The target is a phosphoribosylglycinamide formyltransferase from Actinomycetes, or possibly one domain of it. Its binder-facing site combines loops rich in histidine and aromatic residues with several strands and a short stretch of helix.

Target sequence: MLAEVRRICLGLPGVTERLSHGAPTWFVNGQRTFVTLWEHGHHDNEFPHLWCAAPAGAQEELILADPARFFRPPYVGHRGWIGVRLDGDVGWDEIGELCQDAYDTVSRPKKSTSRRP

Starting minibinder, 83 residues: ESEEEIREELEELYKDLKIESYYILLDAKEYFKQGFSEDEVVEKLADLYMDLYVQGKLSERLKRAKRELIEKFVRNLIRKYLN

The target's loops supply His21, His43, Pro74 and Tyr75, its helix His78 and Arg79, and its strands Arg18, Ser20, Phe27, Gln31 to Thr33, Trp38 and Trp51. The binder meets this surface with its first two helices and the loop that follows them. Every change is made to the binder, and each variant is compared with the current lead, initially the starting design. All structures, and all gains or losses in binding, are computational predictions that have not been checked by experiment.

## Variant 1

Asp27→Pro in helix 1 and Leu48→Phe in helix 2 together give a predicted loss. In the starting design, Asp27 hydrogen-bonds to target His21, His43 and Tyr75, while Leu48 rests against target His21 and Tyr75. The variant cannot be placed reliably on the target, so its contacts are unknown. Proline removes the carboxylate and tends to break helices, a plausible cause, though neither change is tested alone.

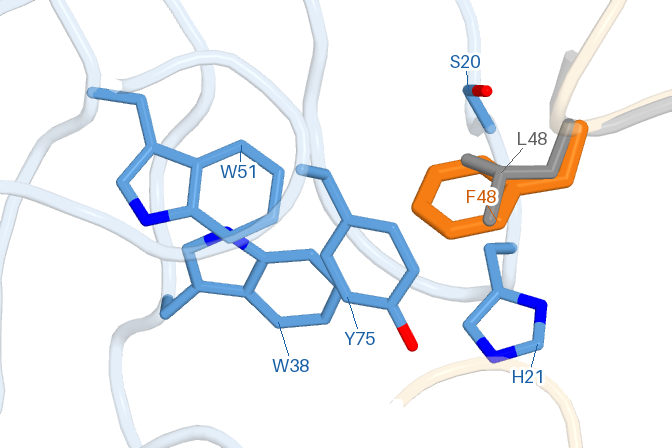
Leu48→Phe near target His21, Trp38, Trp51 and Tyr75, with the old side chain gray, the new one orange and target residues blue. Each close-up shows one of several predicted models, with close polar atoms joined by dashes; only those that persist from model to model count as bonds in the text.

## Variant 2

Glu20→Asn, in helix 1, is superior by the score and becomes the current lead. Both side chains touch target Tyr75 and hydrogen-bond to its backbone, but asparagine gives up glutamate's contacts with target His78. Binder Asp27 also loses its hold on target His21. The contacts therefore do not explain the gain, although a short, neutral amide may sit more comfortably against the target backbone.

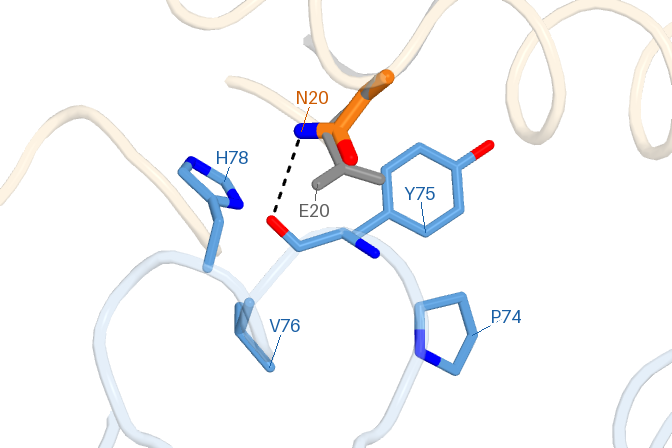
Glu20→Asn beside target Pro74, Tyr75, Val76 and His78.

## Variant 3

Changing two neighbours in helix 2, Leu48→His and Tyr49→Leu, brings a large predicted gain, and both are carried forward. Position 48 still lies against target His21 and Tyr75, and position 49 against the same tyrosine. The new hydrogen bonds appear in helix 1, from Asn20 to target His78 and from the Ile24 backbone to target Tyr75. The pair may let the helices settle better around that tyrosine, but their contributions cannot be separated.

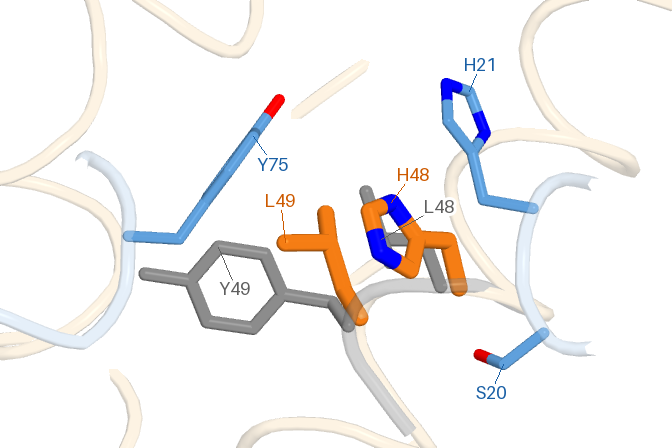
Leu48→His and Tyr49→Leu with target Ser20, His21 and Tyr75.

## Variant 4

With Asn20→Ile and Leu52→Ile, the design is far inferior by the score. Both isoleucines touch target Tyr75, but Ile20 cannot reproduce asparagine's hydrogen bonds to that residue's backbone and to target His78. Binder Ile24 also loses contact with the tyrosine. Lost polar pairing is a likely cause, though β-branching at position 52 in helix 2 could disturb the fit as well.

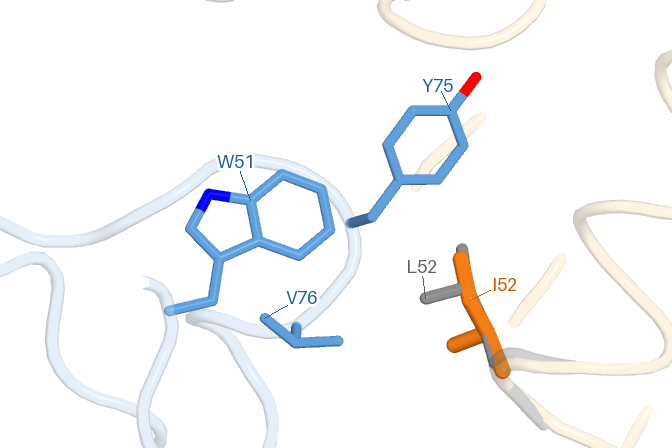
Leu52→Ile near target Trp51, Tyr75 and Val76.

## Variant 5

Asn20→Gln with His48→Thr produces a predicted loss. Glutamine preserves asparagine's hydrogen bonds, whereas threonine gains a bond to target His21 but no longer reaches target Tyr75. This suggests that position 48 needs enough bulk to span both residues, although the longer side chain at position 20 may also carry a cost.

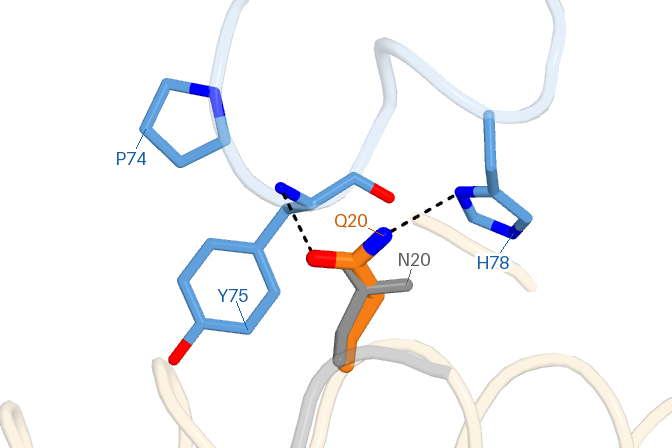
Asn20→Gln with target Pro74, Tyr75 and His78.

## Variant 6

Glu9→Gly and Leu49→Gln leave the score essentially unchanged, and neither is kept. Position 9, in helix 1, has no lasting contact with the target in either form. Gln49 only grazes target Tyr75, against which leucine rested, so close packing from this position appears dispensable.

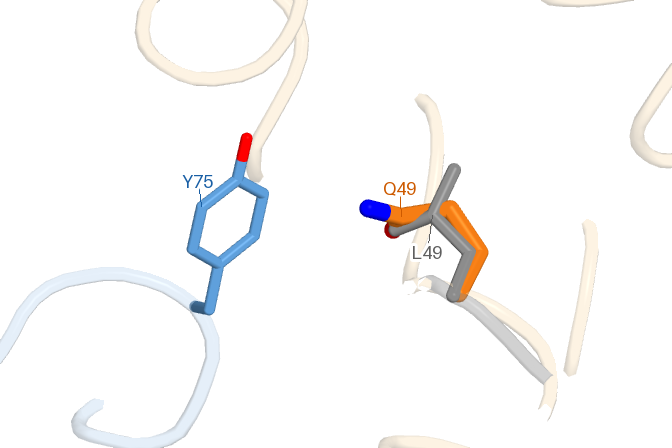
Leu49→Gln next to target Tyr75.

## Variant 7

The helix 1 pair Glu9→Asp and Asp16→Phe incurs a large predicted loss. Position 9 remains off the interface. Asp16 hydrogen-bonds to target His78 and forms a salt bridge with target Arg79, and phenylalanine replaces these with packing against target Tyr75 and His78. Hydrogen bonds from binder Asn20 to target His78 and from binder Tyr53 to the target backbone also disappear. The change at position 16 is the likelier cause, as it removes an acid beside a positive charge.

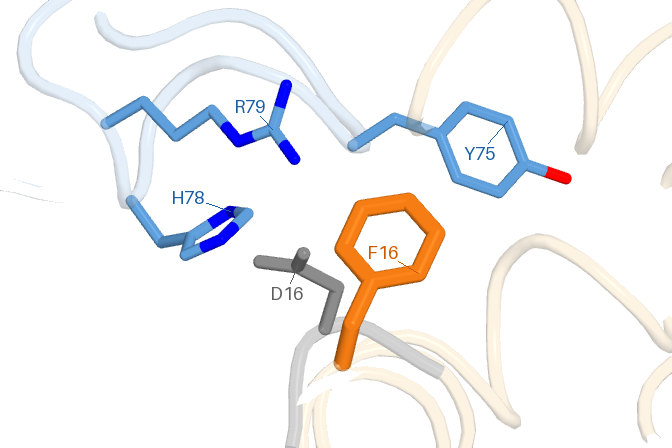
Asp16→Phe with target Tyr75, His78 and Arg79.

## Variant 8

The variant carrying Ile24→Met, Tyr53→Phe and Gly56→Ser is inferior by the score. Met24 retains isoleucine's contacts with target Tyr75, and Ser56, in the loop, adds hydrogen bonds to the target backbone at Gly30 and Gln31. In helix 2, Phe53 keeps the ring's packing but lacks the hydroxyl that bonded to the backbone of target Tyr75. That missing bond is a reasonable explanation, though it is not isolated here.

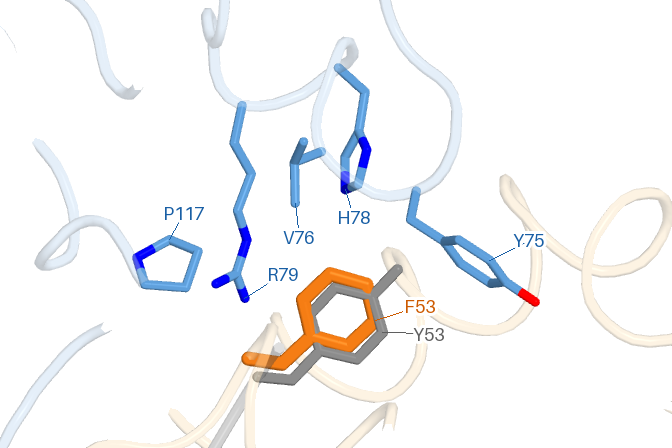
Tyr53→Phe near target Tyr75, Val76, His78 and Arg79.

## Variant 9

Lys15→Glu, His48→Phe and Leu58→Ile yield a predicted gain, and all three pass into the current lead. Positions 15, in helix 1, and 58, in the loop, make no persistent target contact before or after. Phe48 keeps histidine's contacts with target His21 and Tyr75 and also reaches target Trp38 and Trp51. A hydrophobic ring filling this aromatic pocket probably accounts for the gain, although the other changes may act indirectly. It also points to proline as the problem in variant 1.

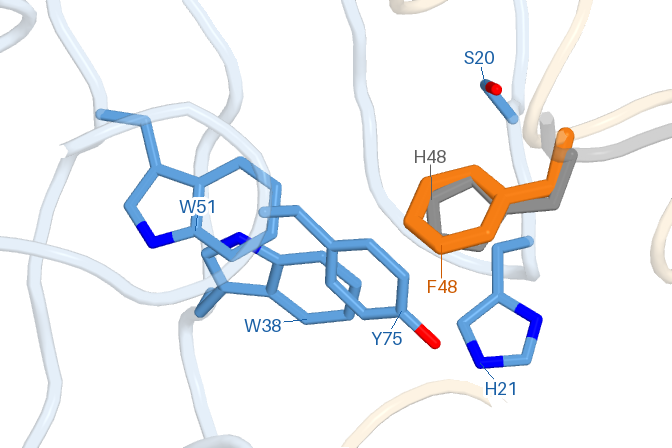
His48→Phe among target His21, Trp38, Trp51 and Tyr75.

## Variant 10

On its own, Phe48→Asp is inferior by the score. Aspartate hydrogen-bonds to target His21 but gives up the ring's contacts with target Trp38, Trp51 and Tyr75. As with threonine earlier, a polar bond seems a poor exchange for filling the pocket, and a charge is costly to bury among aromatic rings.

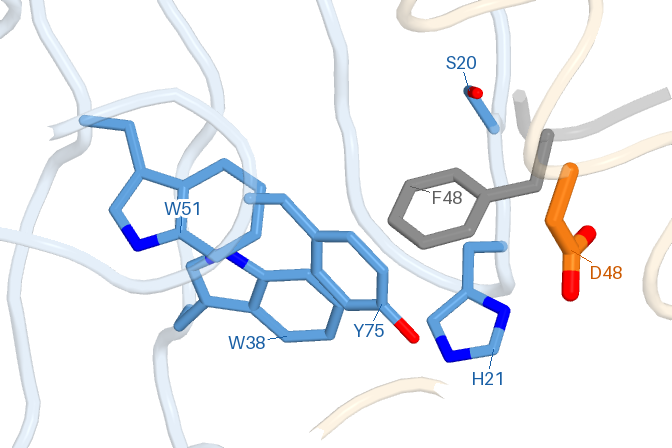
Phe48→Asp with target His21, Trp38, Trp51 and Tyr75.

## Variant 11

Combining Asn20→His with Tyr53→Trp leads to a predicted loss. His20 lies against target Tyr75 and His78 without asparagine's hydrogen bonds to them. Trp53 maintains the bond to the backbone of target Tyr75, but shifts from target His78 to Arg79. Either the lost bonds at position 20 or crowding by the larger side chains could be responsible.

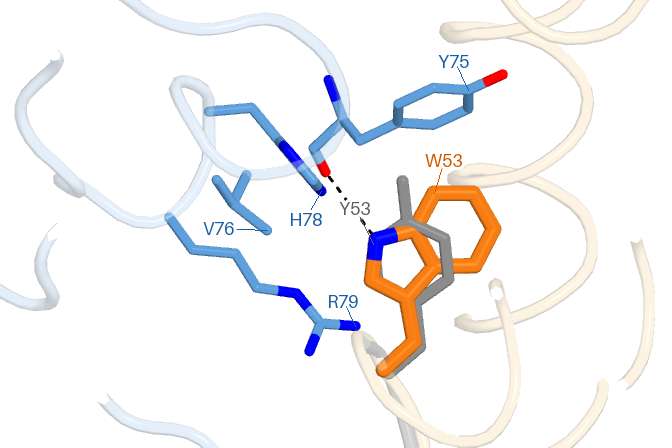
Tyr53→Trp beside target Tyr75, Val76, His78 and Arg79.

## Variant 12

The single change Leu52→Pro causes a large predicted loss. Leucine's packing against target Trp51 and Tyr75 is gone, and in its place the proline's backbone hydrogen-bonds to target Arg79. Further away, binder Phe48 loses target Trp38, and binder Asn20 its bond to target His78. Proline probably distorts helix 2 as well as removing a hydrophobic contact.

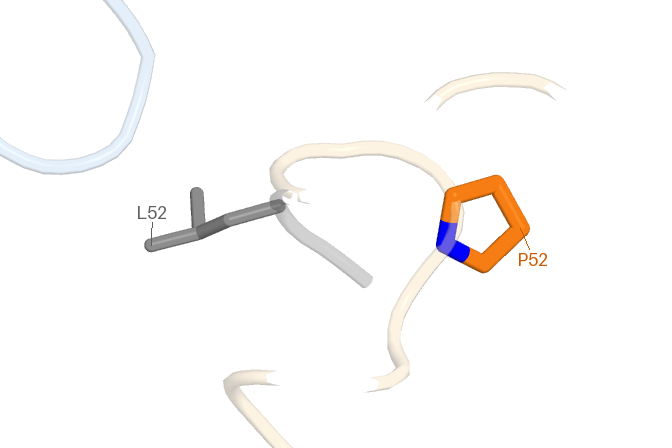
Leu52→Pro, with the old binder laid onto the new pose and no target residue close enough to be drawn.

## Variant 13

Ile19→Lys, Tyr23→Asp and Lys57→Ser score about level with the current lead and are not retained. In helix 1, Lys19 touches target His78 as isoleucine did, and Asp23 keeps tyrosine's contacts with target Pro74 and Tyr75 while adding a bond to target His43. The bond from position 23 to target Tyr75 uses the binder backbone, which may explain the tolerance. Loop position 57 only brushes the target in either form.

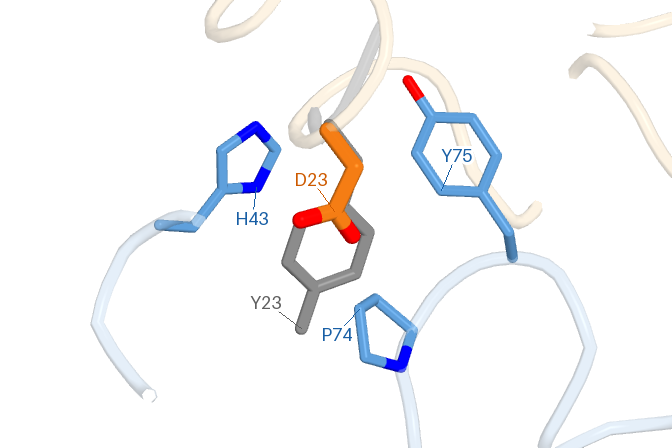
Tyr23→Asp with target His43, Pro74 and Tyr75.

## Variant 14

Glu5→Tyr with Ile19→Gln makes no appreciable predicted difference, so the current lead stands. Position 5, early in helix 1, does not engage the target, and Gln19 takes over isoleucine's contact with target His78. Apparently the carbon portion of quite different side chains can supply this contact.

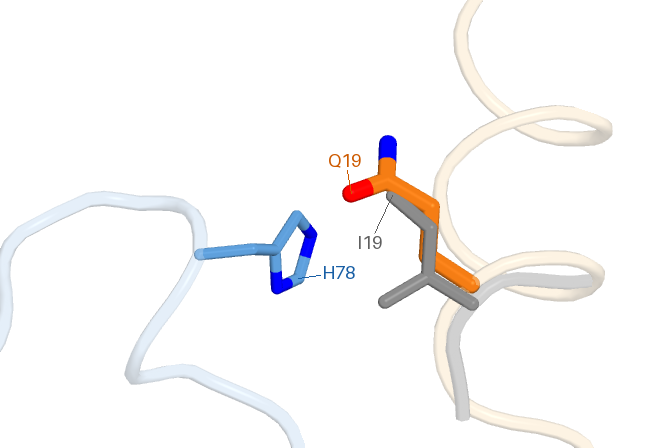
Ile19→Gln next to target His78.

## Variant 15

Tyr23→Gln and Gly56→Gln are together neutral by the score and are not adopted. Gln23 preserves the contacts with target Pro74 and Tyr75. Gln56 keeps the backbone-to-backbone bond with target Gln31 and adds packing against target Phe27, while binder Gln55 loses its bond to target Thr33. Both changed positions bond through their main chain, which plausibly leaves their side chains free to vary.

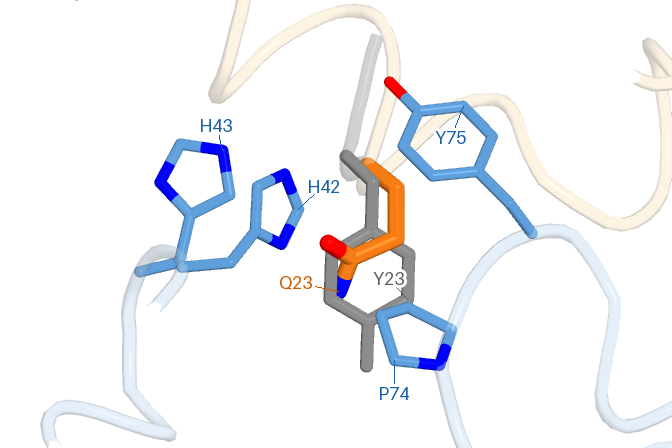
Tyr23→Gln near target His42, His43, Pro74 and Tyr75.

## Variant 16

Introducing Asp16→Pro, Ile19→Val and Gln55→Phe results in a predicted loss. Pro16 still touches target His78 but forfeits the hydrogen bond to it and the salt bridge with target Arg79. The shorter Val19 no longer holds its contact with that histidine. In the loop, Phe55 keeps target Arg32 but loses Thr33, and binder Gly56 loses its bond to target Gln31. Each change removes something, so none can be singled out.

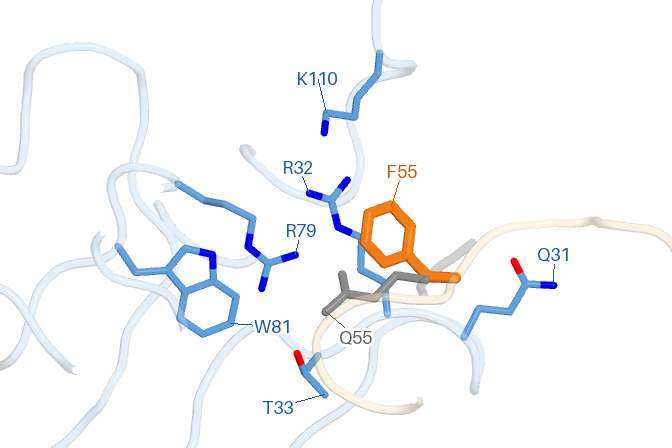
Gln55→Phe with target Gln31, Arg32, Thr33, Arg79 and Trp81.

## Variant 17

Leu26→Lys, in helix 1, brings neither a predicted gain nor a loss, and leucine stays. Lysine maintains the packing against target His43 and adds a salt bridge with target Asp44. The added pairing may be offset by the cost of desolvating and ordering a flexible, charged side chain.

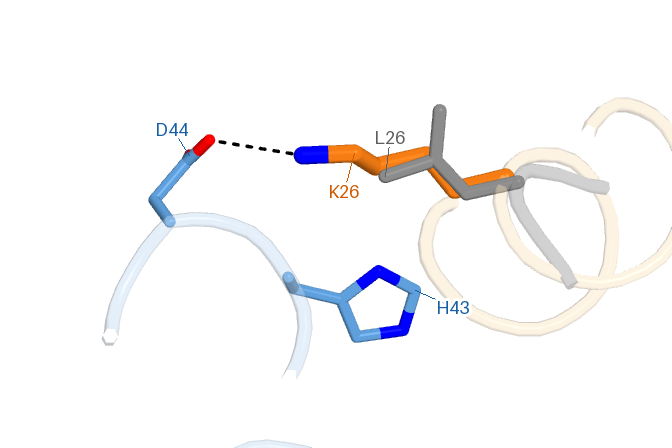
Leu26→Lys beside target His43 and Asp44.

## Variant 18

Asp27→Asn with Gln55→Met is far inferior by the score. Asn27 still hydrogen-bonds to target His21 and His43, but merely touches target Tyr75, to which aspartate also bonded. Met55 remains against target Arg32 and loses Thr33. Since the bond to that threonine disappears without evident penalty in variant 15, removal of the carboxylate at position 27 is the more probable cause, though it is not tested alone.

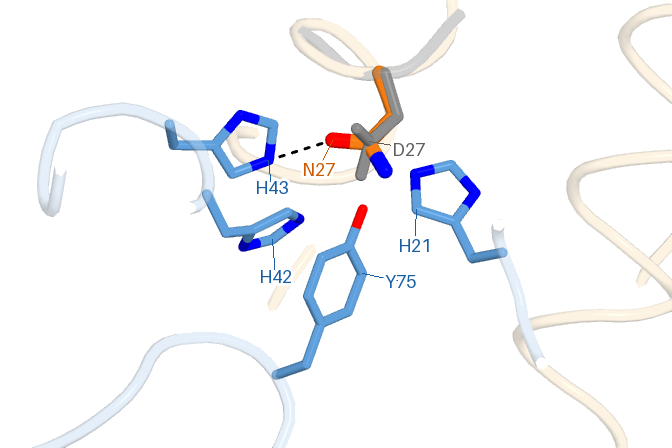
Asp27→Asn among target His21, His42, His43 and Tyr75.

## The final design and the target's preferences

The best design overall is variant 9, which is far superior to the start by the score and has a confidently predicted interface. It differs from the start by Lys15→Glu, Glu20→Asn, Leu48→Phe, Tyr49→Leu and Leu58→Ile.

Final sequence: ESEEEIREELEELYEDLKINSYYILLDAKEYFKQGFSEDEVVEKLADFLMDLYVQGKISERLKRAKRELIEKFVRNLIRKYLN

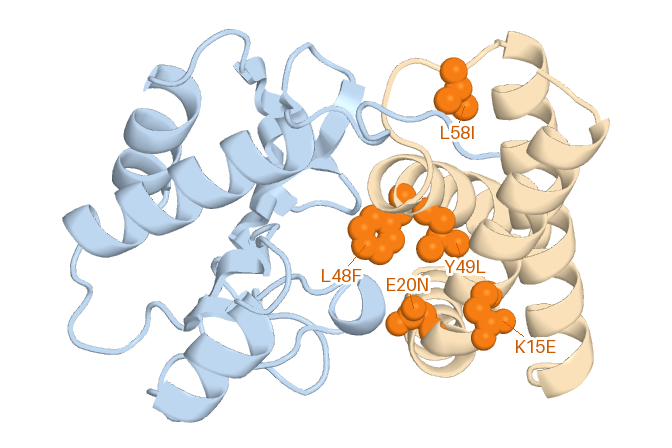
The whole final complex, with the target pale blue, the binder pale orange and the side chains that differ from the start as orange spheres.

The predictions favor a binder that surrounds target Tyr75 with hydrogen bonds and hydrophobic packing. On helix 1, they favor an acid at position 16 facing target His78 and Arg79, a short amide at 20 bonding to the target backbone, and aspartate at 27 linking target His21, His43 and Tyr75. On helix 2, they favor phenylalanine at 48 in the aromatic pocket, leucine at 52 beside it, and tyrosine at 53 with its hydroxyl on the target backbone. The preferences at 20, 48 and 52 have support from single changes, whereas the others are inferred from combinations. Binder Asp51 pairs with target Arg18 and Ser20, but is never varied.

Binder positions 19, 23, 26 and 57 appear more permissive, and extra polar contacts at 23 and 26 bring no evident benefit. The predictions disfavor proline in the interface helices, small polar residues at position 48, and replacements that sacrifice the hydrogen bonds made from positions 16, 20, 27 and 53.